The binder covered a largely hydrophobic surface of a Bifidobacterium response regulator, where strands lay beside a methionine-rich helix, with polar residues around the rim. The 75-residue minibinder set a short strand along one edge and a helix across the middle.

Target sequence: MGGNEPETANVIRIGVLDNDPFALDAMCAMIAAMSRDLRIVWSTGSPAVAIEHCHNAHTRPDVLVLDMALGGITGADVCRRIRRRTSEVGIVCVTSYSTDVYRAEAIAAGAQGLLAKE

Starting binder: GVQVEYNADSENVGAKYVAARFQLAYLASAFRESDDPAEKDRIIEIVERMLEAERNPEIRRAIRESLDELRAARA

Predicted starting complex, target first:
Amino acid sequence: MGGNEPETANVIRIGVLDNDPFALDAMCAMIAAMSRDLRIVWSTGSPAVAIEHCHNAHTRPDVLVLDMALGGITGADVCRRIRRRTSEVGIVCVTSYSTDVYRAEAIAAGAQGLLAKE
Amino acid sequence: GVQVEYNADSENVGAKYVAARFQLAYLASAFRESDDPAEKDRIIEIVERMLEAERNPEIRRAIRESLDELRAARA
Repeated sequence: MGGNEPETANVIRIGVLDNDPFALDAMCAMIAAMSRDLRIVWSTGSPAVAIEHCHNAHTRPDVLVLDMALGGITGADVCRRIRRRTSEVGIVCVTSYSTDVYRAEAIAAGAQGLLAKE
Repeated sequence: GVQVEYNADSENVGAKYVAARFQLAYLASAFRESDDPAEKDRIIEIVERMLEAERNPEIRRAIRESLDELRAARA
């Protein structure tokens, strides 16, 4: 991670959304450990804040990683709201449930990936 | 088990890379937590097939790195 390397040509800016603070911290730690190519530019427990970040060009990440179960709103709802104004954000959804539960909804809402743990 | 779905109809190279990194991380975790040699071998086979299917050089490199680590740990 030296100052003389090509600067941000290969760095992917990541936003993270999970309304569970422990799960959010765990997700951020996992992403940080995956590769020097990934940089978390913000993390939030608030769907509204995440949507606002994605709609604002200054805070828009290259990729949003979000949990599908966000309490009173689903990750699919978040995707649909983001897609109303922009297609420039990659969206990867993560769930603790089977991808079968969320697959059709997530894809229809504009997500590019859906992952299940466990 | 680990399940990953990627929507080929809506390409985004960054999202694809991130999804692959998550998939590799989950597979590595399952490998480490398993006591079953057959399950460890199945996980290695899944990663081998990921490598065979992938054409993007950066993603291939990530997959290869993970595969090498799993093979070393399996030996």

All structures and outcomes here were computed, and none was tested by experiment. Each step altered the current lead, the best design up to that point, which at first was the starting binder.

## Step 1: Gly1Asp and Gln23Asn

The binder's Gly1 made a backbone hydrogen bond with the target's Glu118, while its Gln23 had no lasting contact. Judged against the current lead, Gly1Asp with Gln23Asn conferred diminished predicted binding, and the pair was dropped.

Neither new residue engaged the target. The Glu118 bond disappeared, as did the bond from the binder's Gln3 to the target's Thr99 backbone. An acidic side chain near Glu118 may have unsettled the strand's tip.

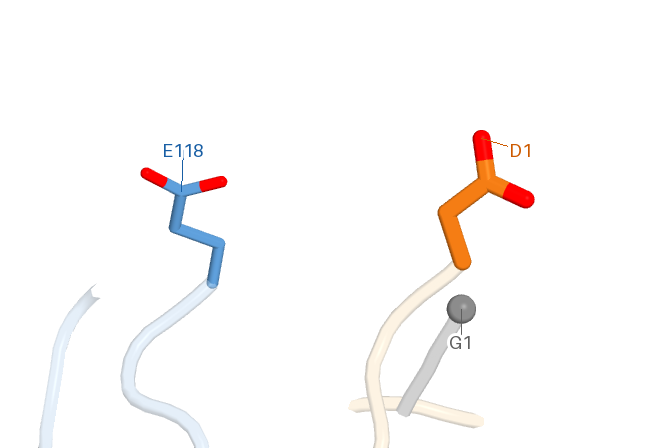
Gly1Asp and the target's Glu118, with the old side chain in gray, the new in orange and target residues in blue. The close-ups each come from a single predicted structure, whose polar contacts are dashed; the discussion ignores those that don't recur across predictions.

## Step 2: Tyr6Trp and Arg21Glu

The binder's Tyr6 rested on the target's Gln112, and its Arg21 lay against the target's Met34 and hydrogen-bonded to Ser35. In this model, Tyr6Trp with Arg21Glu appeared to leave the binder worse at binding, so neither was kept.

Trp6 reached the target's Gln112 and Gly113, and Glu21 met Met34 and Leu38 but not Ser35. The binder's Gln3 also lost hydrogen bonds to the target's Ser98 and Thr99 backbone, so weaker polar anchoring was a plausible cause.

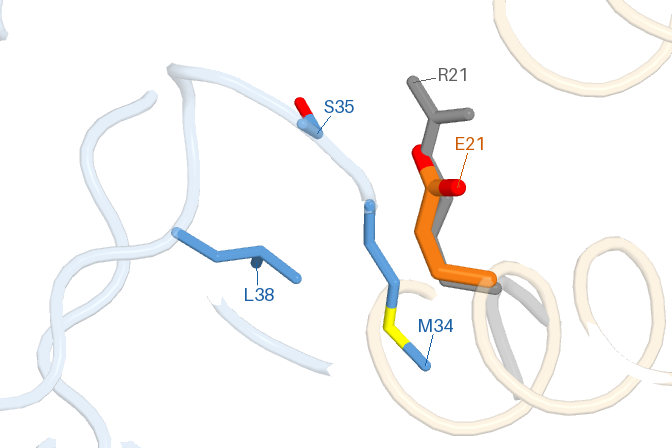
Arg21Glu with the target's Met34, Ser35 and Leu38.

## Step 3: Val18Asn and Tyr26Trp

On the binder's helix, Val18 touched the target's Val63 and Val92, and Tyr26 touched Met30 and Lys117. My guess from the modelling was that Val18Asn with Tyr26Trp strengthened binding greatly. This design became the current lead.

The binder settled into a new position, with Asn18 beside the target's Asp62 and Trp26 among Met27, Met30, Met34 and Leu115. Flexible methionines mould well around a broad aromatic ring, which could explain the gain, although neither change was tried alone.

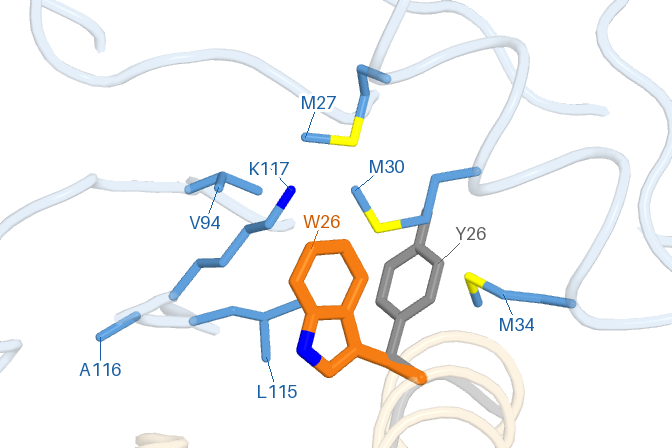
Tyr26Trp among the target's Met27, Met30, Met34 and Leu115, with the old binder laid onto the new pose.

## Step 4: Gln3Val and Ala19Asn

The binder's Gln3 hydrogen-bonded to the target's Ser98, Thr99 and the backbone of Ala116, while its Ala19 sat against the target's Gln112. The variant with Gln3Val and Ala19Asn was expected to bind less tightly than the current lead and was set aside.

Val3 only grazed the target's Leu114 and Leu115. Asn19 added a bond to the target's Ile91 backbone, but this apparently could not make up for glutamine's network, which valine's short, nonpolar side chain cannot form.

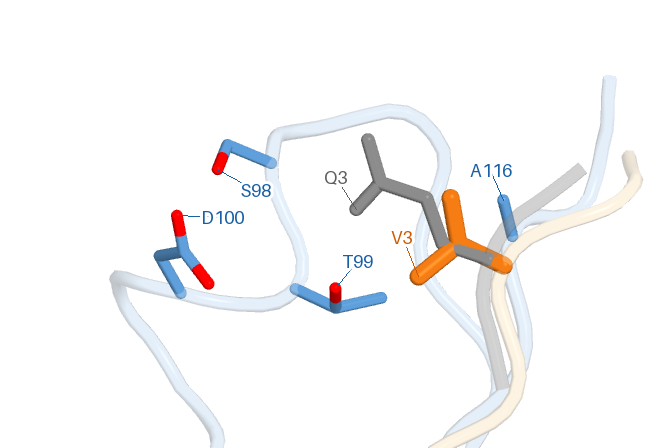
Gln3Val with the target's Ser98, Thr99, Asp100 and Ala116.

## Step 5: Glu11Pro and Gln23Leu

Glu11, in the loop before the binder's helix, made no persistent contact, while Gln23 by now lay on the target's Val92 and Leu115. Together, Glu11Pro and Gln23Leu strengthened predicted binding, and both were carried into the current lead.

Pro11 stayed clear of the target, Leu23 touched its Val92, and the binder's Lys16 gained contact with the target's Gln112. Leucine may have suited the hydrophobic floor better than an amide, and proline may have stiffened the loop, but their shares could not be separated.

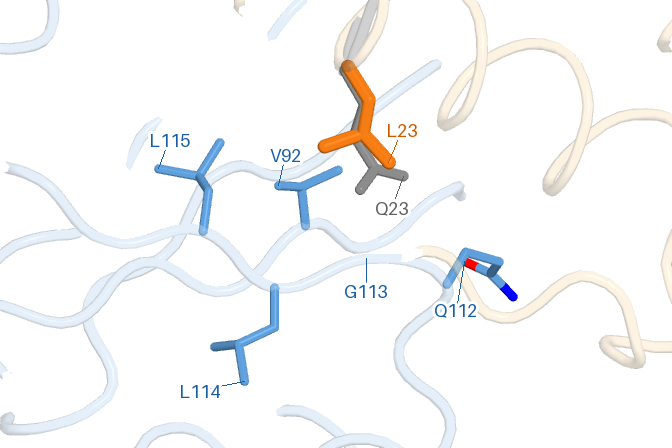
Gln23Leu with the target's Val92, Gln112, Gly113, Leu114 and Leu115.

## Step 6: Asn18Glu and Ala30Arg

The binder's Asn18 lay against the target's Asp62, and its Ala30 was off the interface. Compared with the current lead, Asn18Glu with Ala30Arg conferred essentially no change in predicted binding, and the lead stood.

Glu18 brought a like charge close to Asp62, while Arg30 found no partner. Any repulsion was perhaps softened by water or offset by a new bond from the binder's Asn7 to the target's Ala111 backbone.

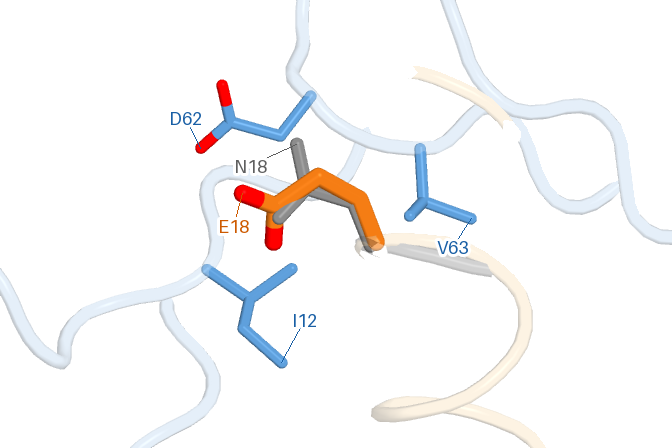
Asn18Glu with the target's Ile12, Asp62 and Val63.

## Step 7: Lys16Arg and Arg21Val

The binder's Lys16 touched the target's Gln112, and its Arg21 rested on the target's Ile12 and bonded to the Asn10 backbone. Lys16Arg with Arg21Val appeared to leave the modelled binder no better or worse at binding, so neither was adopted.

Arg16 just brushed Gln112, and Val21 kept the Ile12 contact without the hydrogen bond. That bond therefore seemed dispensable.

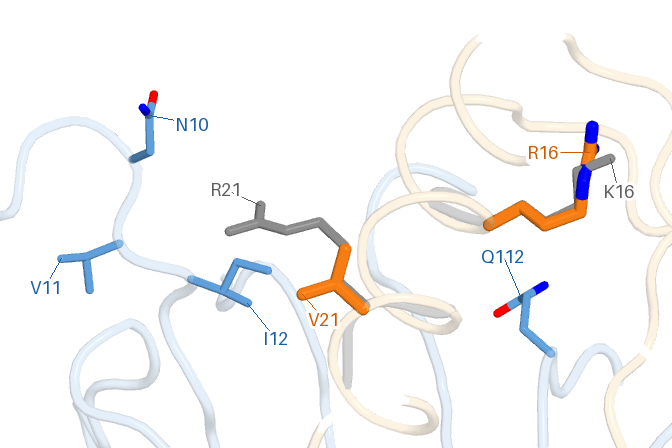
Arg21Val and Lys16Arg with the target's Asn10, Val11, Ile12 and Gln112.

## Step 8: Tyr6Ser and Ser29Ile

The binder's Tyr6 now only skimmed the target's Gln112, and its Ser29 touched the target's Met34. My reading of the prediction was that Tyr6Ser with Ser29Ile weakened binding sharply. Both were discarded.

Ser6 had no regular contact and Ile29 still met Met34, which hardly explained so large a loss. However, the binder's Gln3 lost its hold on the target's Ser98 and Thr99 backbone, suggesting that Tyr6 might have helped position the strand.

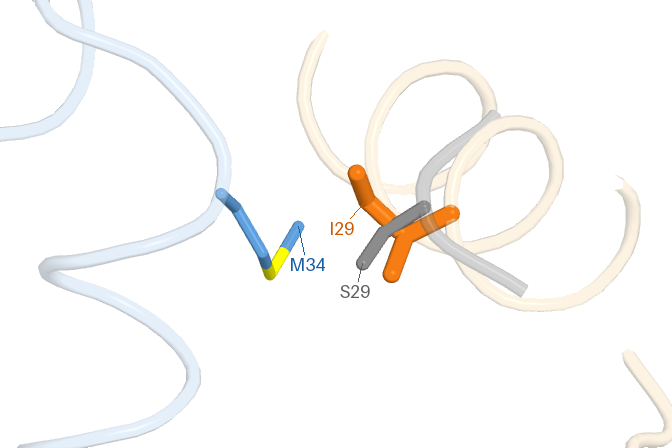
Ser29Ile with the target's Met34.

## Step 9: Tyr6Arg and Arg21Trp

The binder's Tyr6 had its glancing contact with the target's Gln112, and its Arg21 engaged the target's Asn10 and Ile12. The Tyr6Arg and Arg21Trp variant was predicted to bind far less tightly than the current lead, which remained in place.

Arg6 did not engage the target, while Trp21 spread over the target's Ile12, Asp37 and Leu38. The binder moved, and its Gln3 again lost hydrogen bonds. Either the bulky ring or the missing tyrosine could have displaced it.

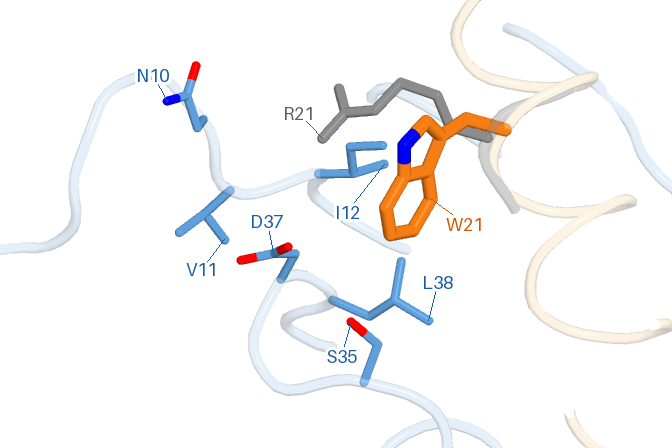
Arg21Trp with the target's Asn10, Ile12, Asp37 and Leu38.

## Step 10: Glu5Ser and Leu23Phe

The binder's Glu5 formed a salt bridge with the target's Arg103, a hydrogen bond to Thr99 and a backbone pairing with Leu114. Its Leu23 sat on the target's Val92. Glu5Ser and Leu23Phe together weakened computed binding and were not retained.

Ser5 kept the backbone pairing and hydrogen-bonded to Arg103, but gave up the salt bridge and Thr99. Phe23 extended onto the target's Gly113, Leu114 and Leu115. The lost charge pair may have outweighed that extra packing, or the ring may have crowded the site.

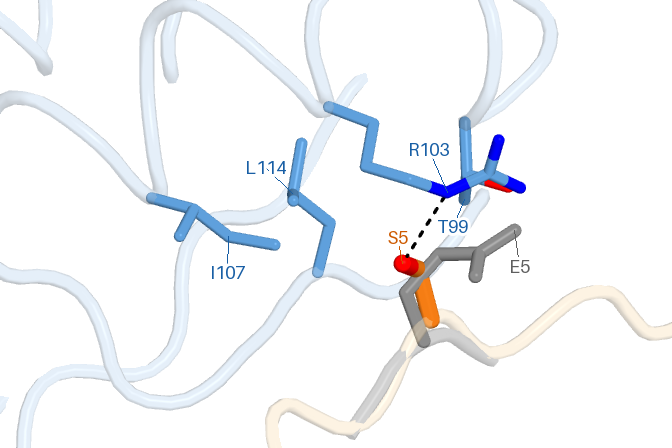
Glu5Ser with the target's Thr99, Arg103, Ile107 and Leu114.

## Step 11: Ala15Val and Ser29Gln

The binder's Ala15 touched the target's Val89, and its Ser29 touched the target's Met34. Relative to the current lead, Ala15Val with Ser29Gln conferred about the same predicted binding, and the lead was unchanged.

Val15 also reached the target's Glu88 and Gln112, and Gln29 stayed on Met34. Meanwhile the binder's Asn12 let go of the target's Ser87, so gains and losses may have cancelled.

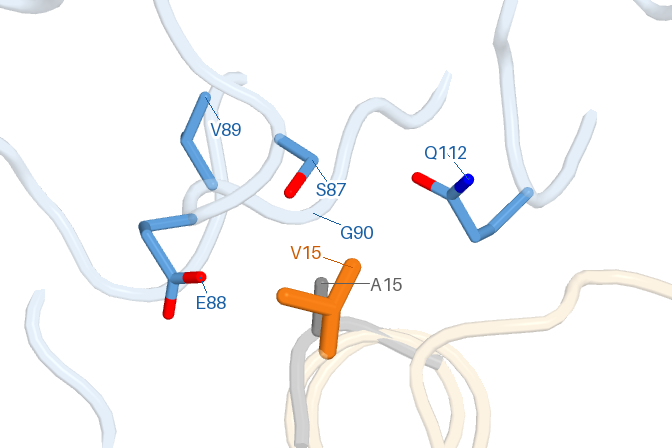
Ala15Val with the target's Ser87, Glu88, Val89 and Gln112.

## Step 12: Glu5Gly and Phe22Val

The binder's Glu5 held the target's Arg103 and Thr99, while its Phe22 filled a pocket lined by the target's Ile14, Ile31, Met34, Leu38, Val63, Val65 and Val92. In the model, Glu5Gly with Phe22Val seemed to leave the binder worse at binding, and the pair went no further.

Gly5 retained only the backbone pairing with the target's Leu114, and Val22 reached just Ile12 and Val63. Both the missing salt bridge and the underfilled pocket were likely costs.

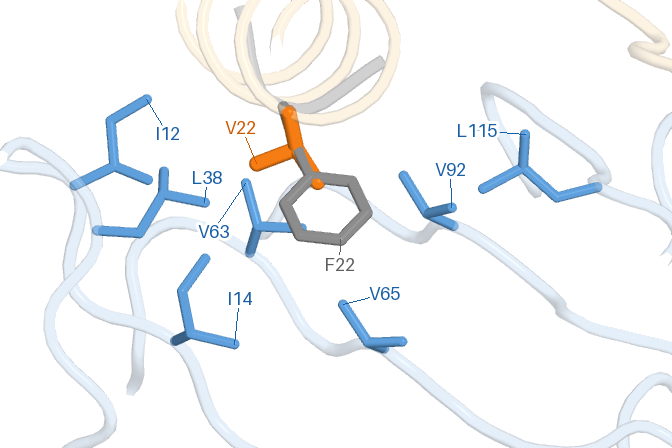
Phe22Val with the target's Ile12, Ile14, Leu38, Val63, Val65 and Val92.

## Step 13: Gln3Leu and Arg21Gln

The binder's Gln3 bonded to the target's Ser98, Thr99 and Ala116, and its Arg21 met the target's Asn10 and Ile12. My guess from the computed result was that Gln3Leu with Arg21Gln weakened binding. Neither was carried forward.

Leu3 rested on the target's Leu115 without hydrogen bonds, and the binder's Glu5 lost the target's Thr99. Gln21 kept only Ile12, as the tolerated valine had, so suspicion fell mainly on position 3.

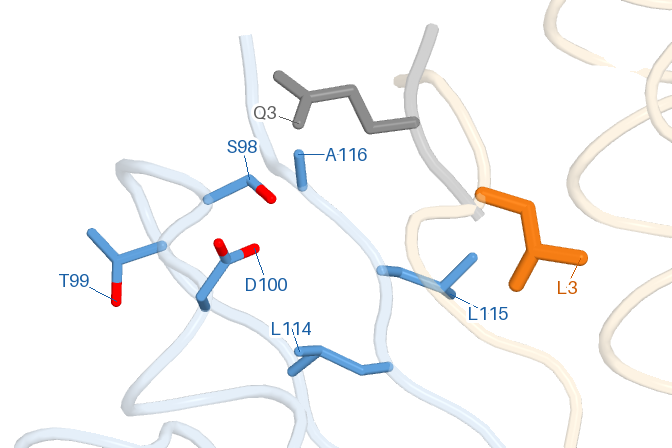
Gln3Leu with the target's Ser98, Thr99, Leu115 and Ala116.

## Step 14: Ala15Gln and Leu23Lys

The binder's Ala15 and Leu23 lay on the target's Val89 and Val92, respectively. The variant carrying Ala15Gln and Leu23Lys was expected to bind much less tightly than the current lead and was dropped.

Gln15 still touched Val89, while Lys23 lay over the target's Val92 and Leu115 and bonded to its Gln112 backbone. The binder was repositioned, and its Gln3 lost hydrogen bonds. Placing a charge on this hydrophobic floor was probably costly, though Gln15 could have contributed.

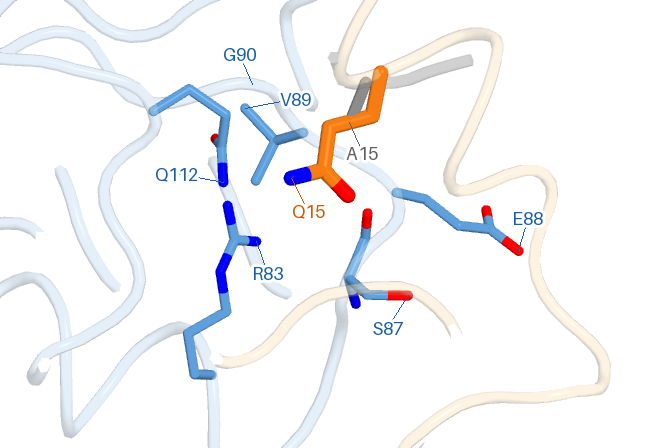
Ala15Gln with the target's Ser87, Glu88, Val89 and Gln112.

## Step 15: Glu5Pro and Tyr6Val

The binder's Glu5 paired with the target's Leu114 backbone and Arg103 side chain, and its Tyr6 lightly touched the target's Gln112. Glu5Pro and Tyr6Val together greatly weakened predicted binding, so the current lead stayed.

Neither new residue held the target, the binder changed position, and its Gln3 lost bonds too. Proline lacks the backbone NH used in strand pairing, so it plausibly broke a link that even serine and glycine had preserved.

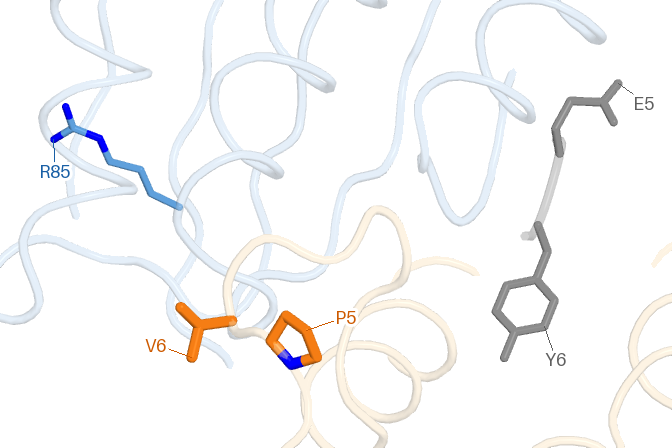
Glu5Pro and Tyr6Val with the target's Arg85, the old binder laid onto the new pose.

## Step 16: Asn18Glu and Ala25Gly

The binder's Asn18 touched the target's Asp62, and its Ala25 grazed the target's Met34 and Leu38. Judged against the current lead, Asn18Glu with Ala25Gly conferred no real change in predicted binding and was not adopted.

Glu18 again sat near Asp62 without evident net cost, and Gly25 only brushed Met34. Both positions appeared fairly forgiving.

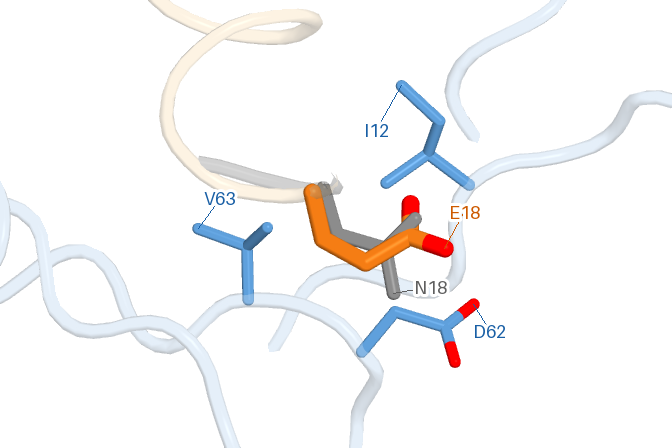
Asn18Glu with the target's Ile12, Asp62 and Val63.

## What the target wanted

The best design was the lead from step 5, carrying Glu11Pro, Val18Asn, Gln23Leu and Tyr26Trp. It was predicted to bind far better than the start, with a confidently modelled interface.

Final binder: GVQVEYNADSPNVGAKYNAARFLLAWLASAFRESDDPAEKDRIIEIVERMLEAERNPEIRRAIRESLDELRAARA

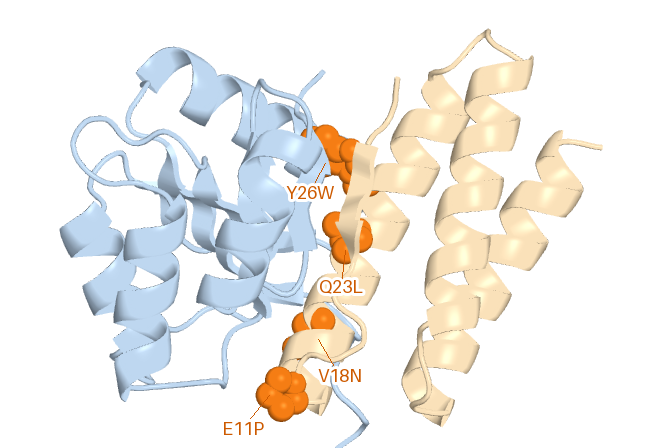
The whole final complex, with the target pale blue, the binder pale orange and side chains that differ from the start as orange spheres.

The predictions favored a polar strand beside a hydrophobic helix face, although paired changes left individual contributions uncertain. On the binder's strand, position 3 called for glutamine to bond with the target's Ser98 and Thr99. Position 5 called for glutamate facing the target's Arg103, with a backbone free to pair with Leu114. Tyr6 seemed worth keeping despite its slight contact, since every design that replaced it fared worse.

On the binder's helix, the predictions favored Phe22 in the target's hydrophobic pocket, Trp26 among its methionines and a medium-sized nonpolar residue such as Leu23 over its Val92. The binder's position 18 accepted asparagine or glutamate, and positions 16, 25 and 30 tolerated the changes tried. The things to avoid were nonpolar side chains at position 3, loss of the acid at 5 (especially to proline), a small residue at 22, a charge at 23 and any added bulk that pulled Gln3 from its partners.